# Editing a nanobody against a Brachyspira DUF5678 protein

The starting design is a 125-residue nanobody modelled against a DUF5678 domain-containing protein from Brachyspira, possibly a single domain of it.

Target: MNEPTLEEVQKEIDKNYDFFLKELPNIINLYNNKYALLKNAEIIDYFDTMDDAIKYAKIRFEDGLYSIQKVNETPVSLGYIGSFLNA

Starting nanobody: DVQLVESGGGSVQAGGSLRLSCAASGKVFSILVAGWFRQAPGKEREGVAAGRRKDNKTYYADSVKGRFTVSLDNAENTVYLQMNSLKPEDTALYYCAAVVSYYGDSGVPVPEDYWGQGTQVTVSS

Structure prediction before any mutation:
Amino acid sequence: MNEPTLEEVQKEIDKNYDFFLKELPNIINLYNNKYALLKNAEIIDYFDTMDDAIKYAKIRFEDGLYSIQKVNETPVSLGYIGSFLNA
Amino acid sequence: DVQLVESGGGSVQAGGSLRLSCAASGKVFSILVAGWFRQAPGKEREGVAAGRRKDNKTYYADSVKGRFTVSLDNAENTVYLQMNSLKPEDTALYYCAAVVSYYGDSGVPVPEDYWGQGTQVTVSS
């Protein structure tokens, strides 16, 4: 298994984070304090702990391209700035 | 594991300049979004300026446009605020805030929000 390049990882983080911010209003009330596993600008599933999400991702996906995002209000605070920049 | 550390605050006369720095330390992969907030005594905290890493898009509060410039040094994981033509009303505690992706022990990227402790800026008449 080849590890992804730093550029590939950064691109994955960027698209996943943008998608996560867009979806956060829809998921916050259902999945508050859960950990979302993201891949290719999609939420794959939600987990009770970060370790569970990591374990699942490493078994399921061999390319190493994914990220994890805690579902909570804190990203929304910085996301206000991010949403403004996107407008 | 990730810490944001501000520096560059201080006292200056009106019309002067200061440059604030905010360095992200720890197991940092990248800064996704970073910015500056300020709070004067008895007032609500307000956004001052912010920048996005992926395309360098910026935001400025109307009160600082043309006087302040935010920039992000990706190699140093540091965000700067250049403050020119300072006015007494710019007096406040300035906070750095950022969305930082860190590796953690697992090597899996986890973007999270971080805040610095603040650095005081005082502008005298």

Numbering is sequential along each chain, not by an antibody scheme. The binder's CDR1 and CDR2 meet the target helix bearing Gln10, Ile13 and Tyr17, while CDR2 and the framework cover target Ile81, Phe84 and Leu85. CDR3 runs beside the target strand around Ile68.

All structures and outcomes are computational predictions, and none comes from an assay. Each step edits the incumbent, the best design so far. Edited residues are the binder's, and the residues they touch are the target's.

## Step 1. Val99 and Ser106

In CDR3, valine 99 goes to serine and serine 106 to alanine. Val99 packs on Tyr17, while Ser106 rests on Ile54 and hydrogen-bonds to Lys58 through its backbone. The edits leave the predicted hold looser than the incumbent's. Ser99 keeps Tyr17 and adds a hydrogen bond, but Ala106 only grazes its partners. Either edit could be responsible.

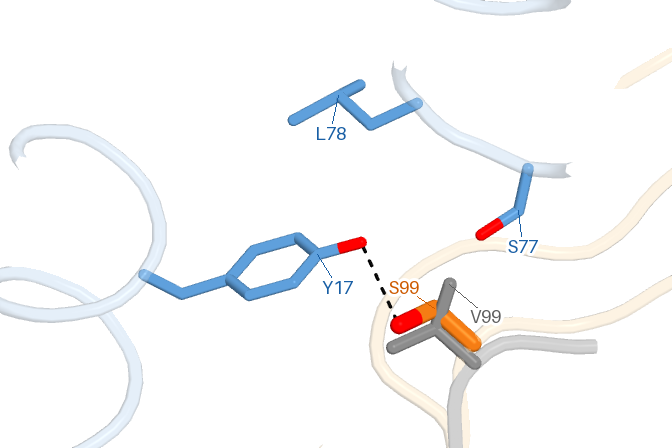
Valine 99 to serine near Tyr17, with the old side chain gray, the new one orange and target residues blue. These views use one predicted model apiece and draw its polar contacts as dashes; a bond that most other predictions lack is treated as absent in the text.

## Step 2. Leu32

The edit is leucine 32 to phenylalanine, in CDR1, where the leucine lies against Ile13 and Tyr17. Of incumbent and variant, the incumbent is by far the better predicted binder. The variant cannot be placed reliably, so crowding by the ring is only a conjecture.

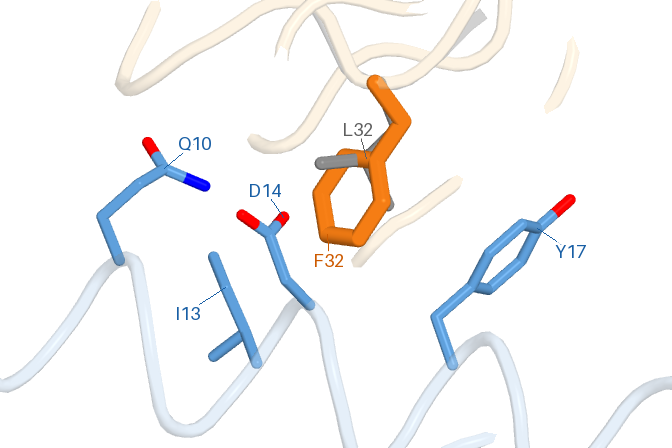
Leucine 32 to phenylalanine near target Ile13 and Tyr17.

## Step 3. Phe29

Phenylalanine 29 to asparagine replaces a CDR1 ring that covers Leu6, Val9, Gln10 and Ile13. The modelled grip loosens. Asn29 offers only a hydrogen bond to Gln10, which probably cannot repay the lost hydrophobic packing.

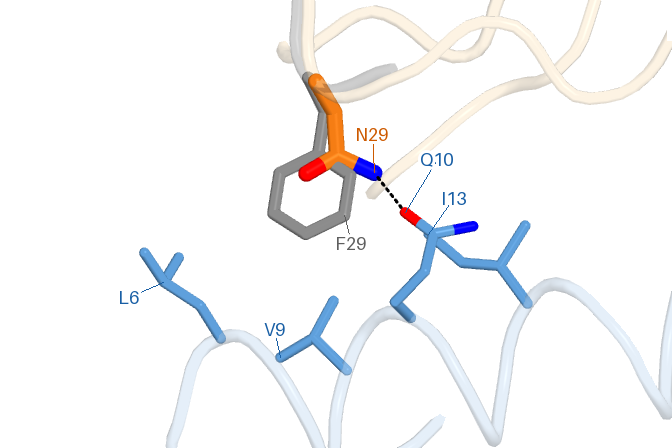
Phenylalanine 29 to asparagine near target Leu6, Val9, Gln10 and Ile13.

## Step 4. Val108 and Glu112

In CDR3, valine 108 goes to tyrosine and glutamate 112 to tryptophan. Val108 nestles among Ile54, Tyr66 and Ile68, while Glu112 brushes Met50. The predicted hold becomes far looser. No dependable placement emerges, and either bulky ring might obstruct the fit.

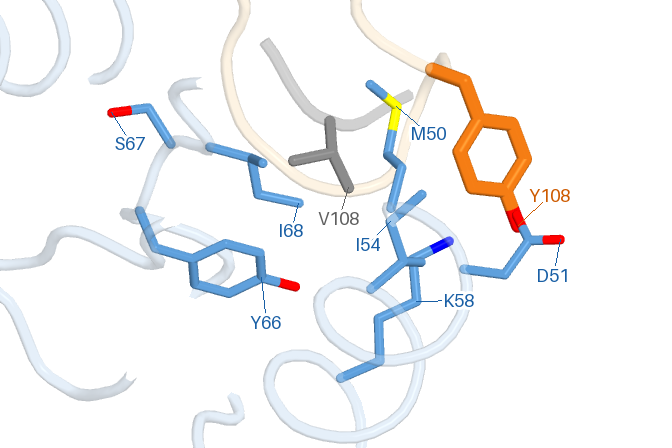
Valine 108 to tyrosine, overlaid on the earlier design's pose, near target Ile54, Tyr66 and Ile68.

## Step 5. Pro111

Proline 111 to serine alters a CDR3 residue whose backbone hydrogen-bonds to Gln69. The better predicted binder is the variant, which becomes the incumbent. Ser111 keeps that bond and pairs with the backbones of Ile68 and Lys70. Serine has the amide hydrogen that proline lacks, which likely helps CDR3 pair with the strand. Binder Val33, Pro109 and Val110 also gain packing on Tyr17, Ser67 and Ile68, respectively.

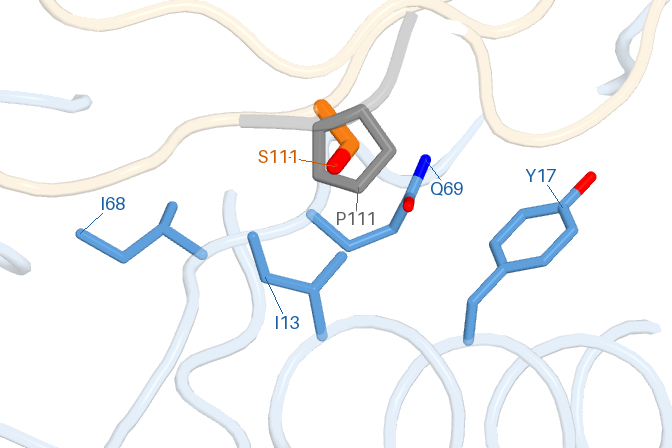
Proline 111 to serine beside target Ile68 and Gln69.

## Step 6. Leu32

Leucine 32 to phenylalanine, at the contact with Ile13 and Tyr17, is now made alongside Ser111. The computed grip loosens greatly. Phe32 trades Ile13 for Asp14, while binder Val33 loses Tyr17, Val110 loses Ile68 and Ser111 loses Lys70. The ring may displace the binder enough to disturb CDR3.

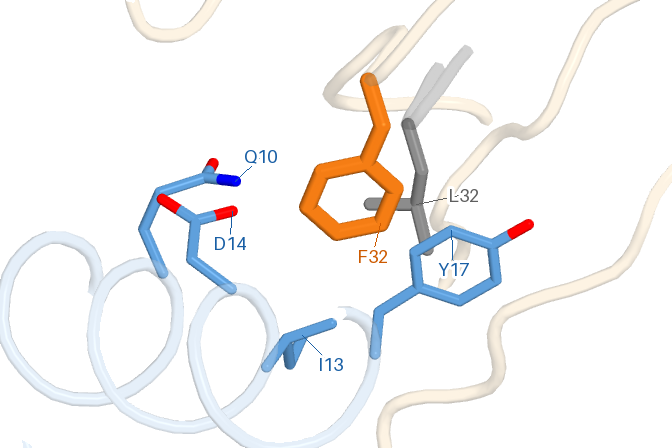
Leucine 32 to phenylalanine near target Ile13, Asp14 and Tyr17.

## Step 7. Ser101

Serine 101 to tryptophan enlarges a CDR3 residue that touches Ile13. This leaves the predicted hold about as it was, and Ser101 stays. Trp101 spreads over Leu6, Val9, Gln10 and Ile13 and hydrogen-bonds to Gln10, but binder Phe29 loses Ile13 and Val110 loses Ile68. Gains and losses may cancel.

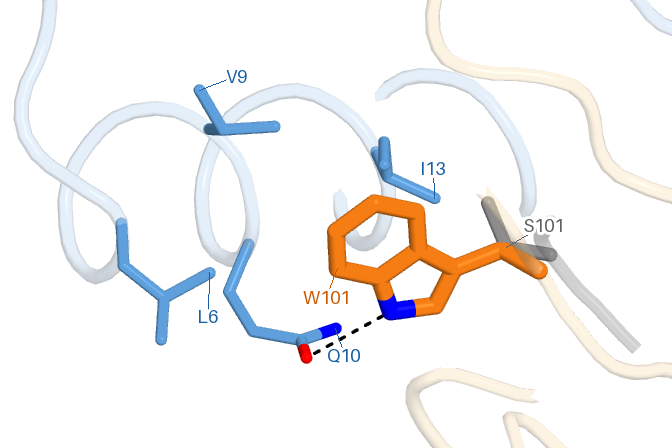
Serine 101 to tryptophan near target Leu6, Val9, Gln10 and Ile13.

## Step 8. Val110

Valine 110 to tyrosine changes a CDR3 residue seated on Met50 and Ile68. The incumbent is much the better predicted binder. Tyr110 keeps both partners and reaches Tyr35, but binder Glu112 loses Lys70 and Asp113 shifts its hydrogen bond from Asn72 to Thr74. The ring may push the loop's end aside, though the contacts hardly explain so large a drop.

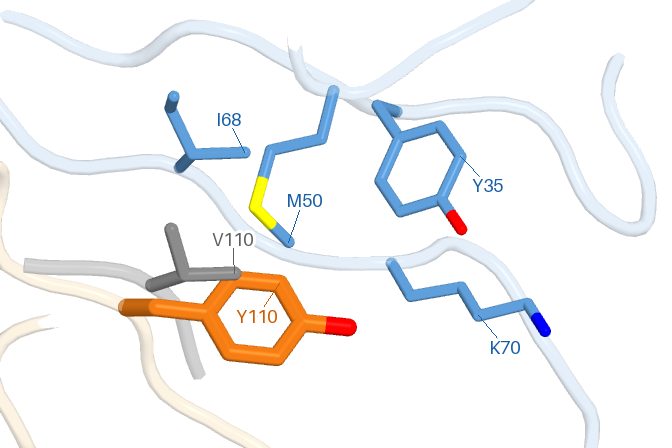
Valine 110 to tyrosine near target Tyr35, Met50 and Ile68.

## Step 9. Lys57

Lysine 57 to glutamate reverses a CDR2 charge. The lysine lies on Phe84 and hydrogen-bonds to the Ala87 backbone. The modelled grip neither tightens nor loosens appreciably, and Lys57 stays. Glu57 retains only Phe84, suggesting that the bond and charge matter little.

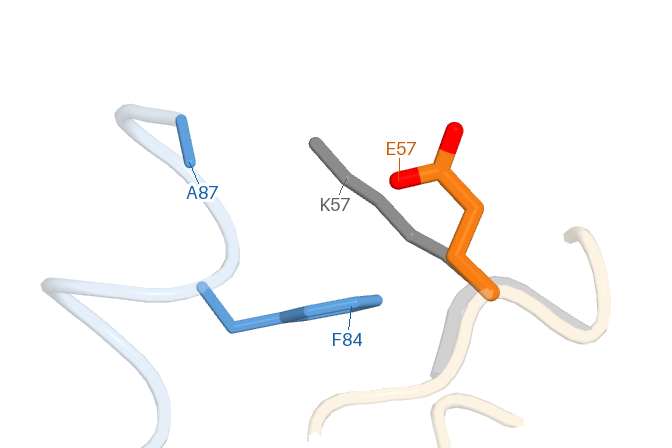
Lysine 57 to glutamate near target Phe84 and Ala87.

## Step 10. Thr58

Threonine 58 to serine trims a CDR2 residue that skims Phe84. The predicted hold is essentially unchanged, and the incumbent stands. Ser58 is equally peripheral, so the missing methyl probably contributed little.

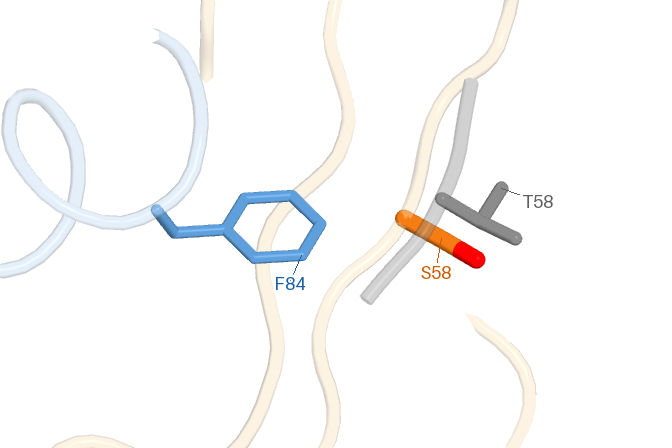
Threonine 58 to serine near target Phe84.

## Step 11. Val108

Valine 108 to methionine lengthens the side chain among Ile54, Tyr66 and Ile68. Of the two designs, the incumbent is predicted to bind better. Met108 keeps only Tyr66, and binder Pro109 loses Ser67 and its backbone bond to Ile68. A compact side chain seems to keep the loop against the strand.

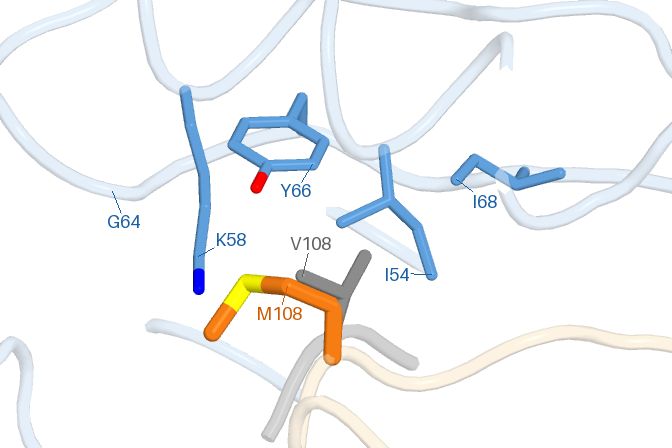
Valine 108 to methionine near target Ile54, Tyr66 and Ile68.

## Step 12. Leu32 and Val99

Leucine 32 to phenylalanine accompanies valine 99 to isoleucine. Both original residues touch Tyr17, and Leu32 also meets Ile13. The expected grip loosens greatly. Ile99 keeps Tyr17, while Phe32 shifts to Asp14 and the losses of step 6 recur. Phe32 therefore likely accounts for the decline.

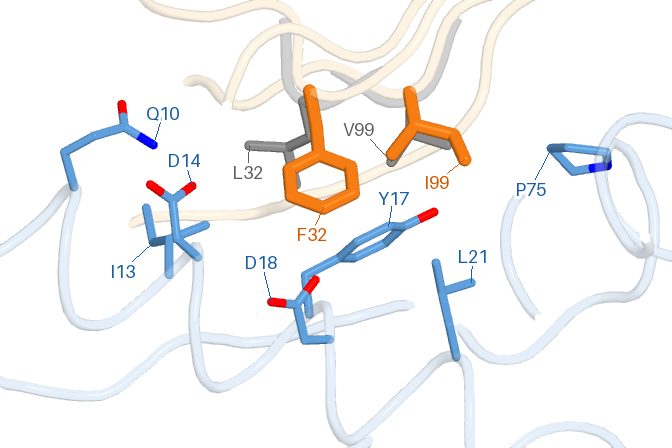
Leucine 32 to phenylalanine and valine 99 to isoleucine around target Ile13, Asp14 and Tyr17.

## Step 13. Ser111

Serine 111 to aspartate adds charge where the binder's backbone bonds to Ile68, Gln69 and Lys70. The predicted hold remains about the same, and Ser111 stays. Asp111 preserves those bonds and leans on Gln69, supporting the inference that backbone matters most here.

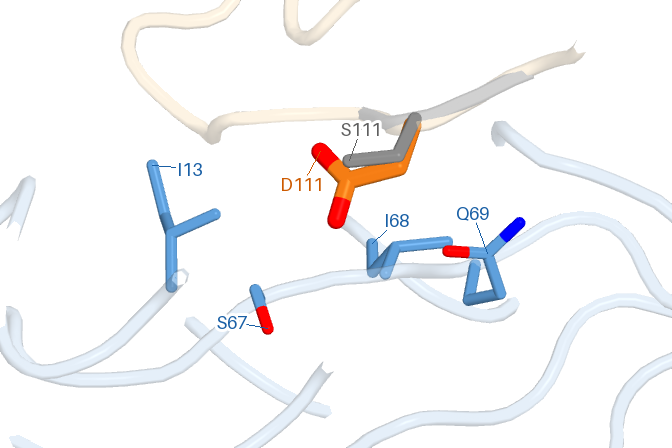
Serine 111 to aspartate beside target Ile68 and Gln69.

## Step 14. Pro109

Proline 109 to leucine replaces a CDR3 residue that packs on Ile13 and Ser67 and pairs with the Ile68 backbone. The better predicted binder is the incumbent. Leu109 keeps Ile13 and the pairing but loses Ser67, and binder Phe29 slips off Leu6 and Ile13. Proline's compact, rigid ring may help both loops settle.

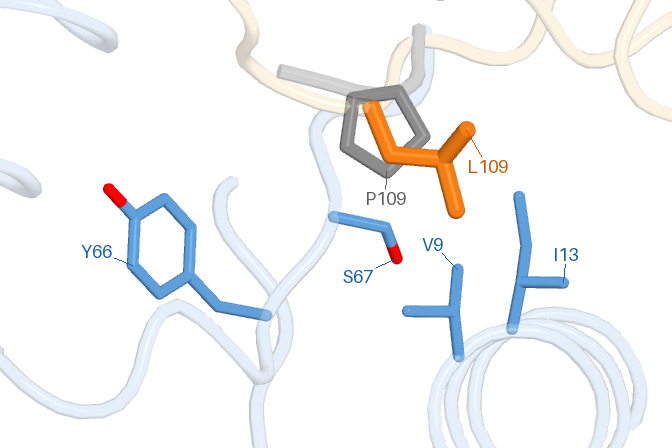
Proline 109 to leucine near target Ile13 and Ser67.

## Step 15. Ser30 and Leu32

In CDR1, serine 30 goes to threonine and leucine 32 to phenylalanine. Ser30 hydrogen-bonds to Gln10, and Leu32 rests on Ile13 and Tyr17. The modelled grip loosens sharply. Thr30 touches Gln10 without the bond. Phe32 keeps Ile13 and Tyr17 and adds Asp14, yet binder Val33 again loses Tyr17. Given step 6, the ring is the likelier cause.

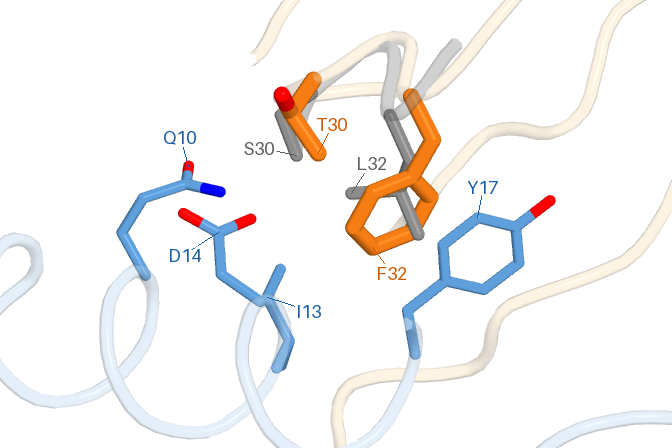
Serine 30 to threonine and leucine 32 to phenylalanine near target Gln10, Ile13 and Tyr17.

## Step 16. Thr58

Threonine 58 to leucine enlarges the residue that skims Phe84. This leaves the computed hold roughly as it was, and Thr58 stays. Leu58 makes no lasting contact, consistent with a position at the interface margin.

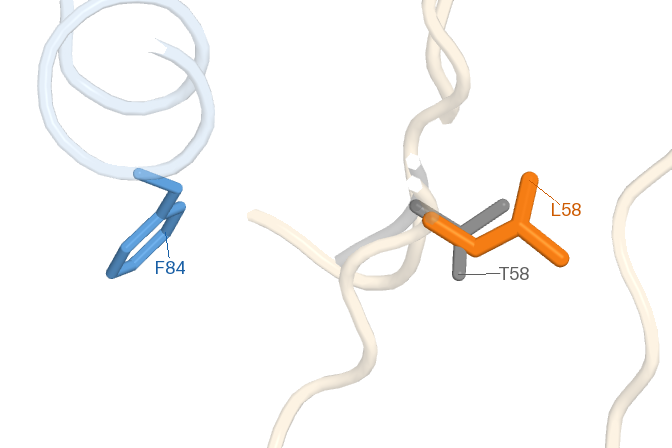
Threonine 58 to leucine near target Phe84.

## Step 17. Tyr103 and Asp113

In CDR3, tyrosine 103 goes to phenylalanine and aspartate 113 to glutamine. Tyr103 grazes Leu6, while Asp113 hydrogen-bonds to Asn72 and touches Pro75. The variant is the better predicted binder and becomes the incumbent. Phe103 packs on Leu6 and Val9. Gln113 meets Thr74 and Val76 and hydrogen-bonds to the Val76 backbone, and binder Phe37 also gains Val76. Losing a hydroxyl may suit the hydrophobic patch, and glutamine adds reach and a hydrogen-bond donor, but neither edit is tested alone.

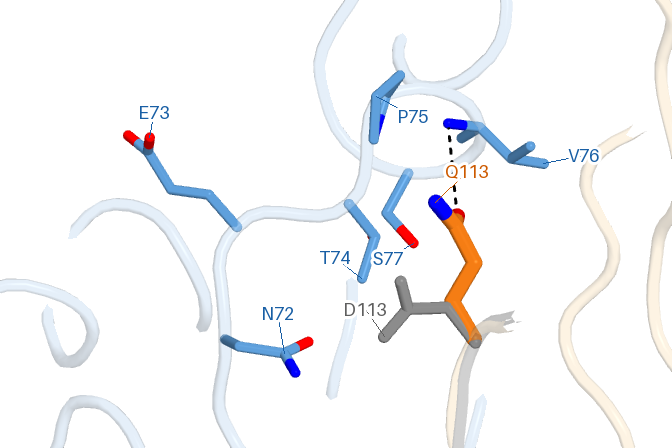
Aspartate 113 to glutamine near target Asn72, Thr74, Pro75 and Val76.

## The resulting design

The best design carries proline 111 to serine, tyrosine 103 to phenylalanine and aspartate 113 to glutamine. Its interface is confidently modelled, and it is predicted to bind far better than the start.

Final nanobody: DVQLVESGGGSVQAGGSLRLSCAASGKVFSILVAGWFRQAPGKEREGVAAGRRKDNKTYYADSVKGRFTVSLDNAENTVYLQMNSLKPEDTALYYCAAVVSYFGDSGVPVSEQYWGQGTQVTVSS

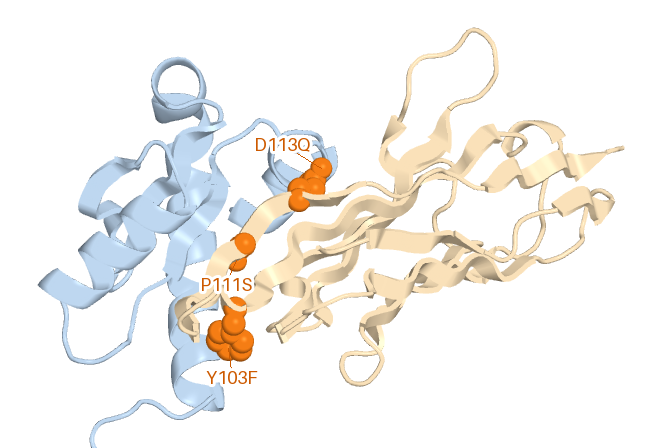
The final complex, with the target pale blue, the binder pale orange and changed side chains as orange spheres.

## What the target wants

Along the target strand from Ile68 to Lys70, the predictions favor backbone pairing, with serine or aspartate rather than proline at binder position 111. Just before it, they favor compact Val108, Pro109 and Val110, which pack around target Ile68, Ile54, Met50 and Ile13.

On the target helix from Leu6 to Tyr17, they favor hydrophobic cover from binder Phe29 and Leu32. Phe103 there and Gln113 at target Val76 are favored as a pair. Binder Arg53 and Lys54 form salt bridges with target Asp14 and Asp18, and Phe37 and Tyr59 cover target Ile81, although no edit tests these.

Binder positions 57, 58 and 101 tolerate the edits tried without predicted gain. The predictions argue most strongly against phenylalanine at 32 and tyrosine at 110, and also against asparagine at 29, methionine at 108 and leucine at 109.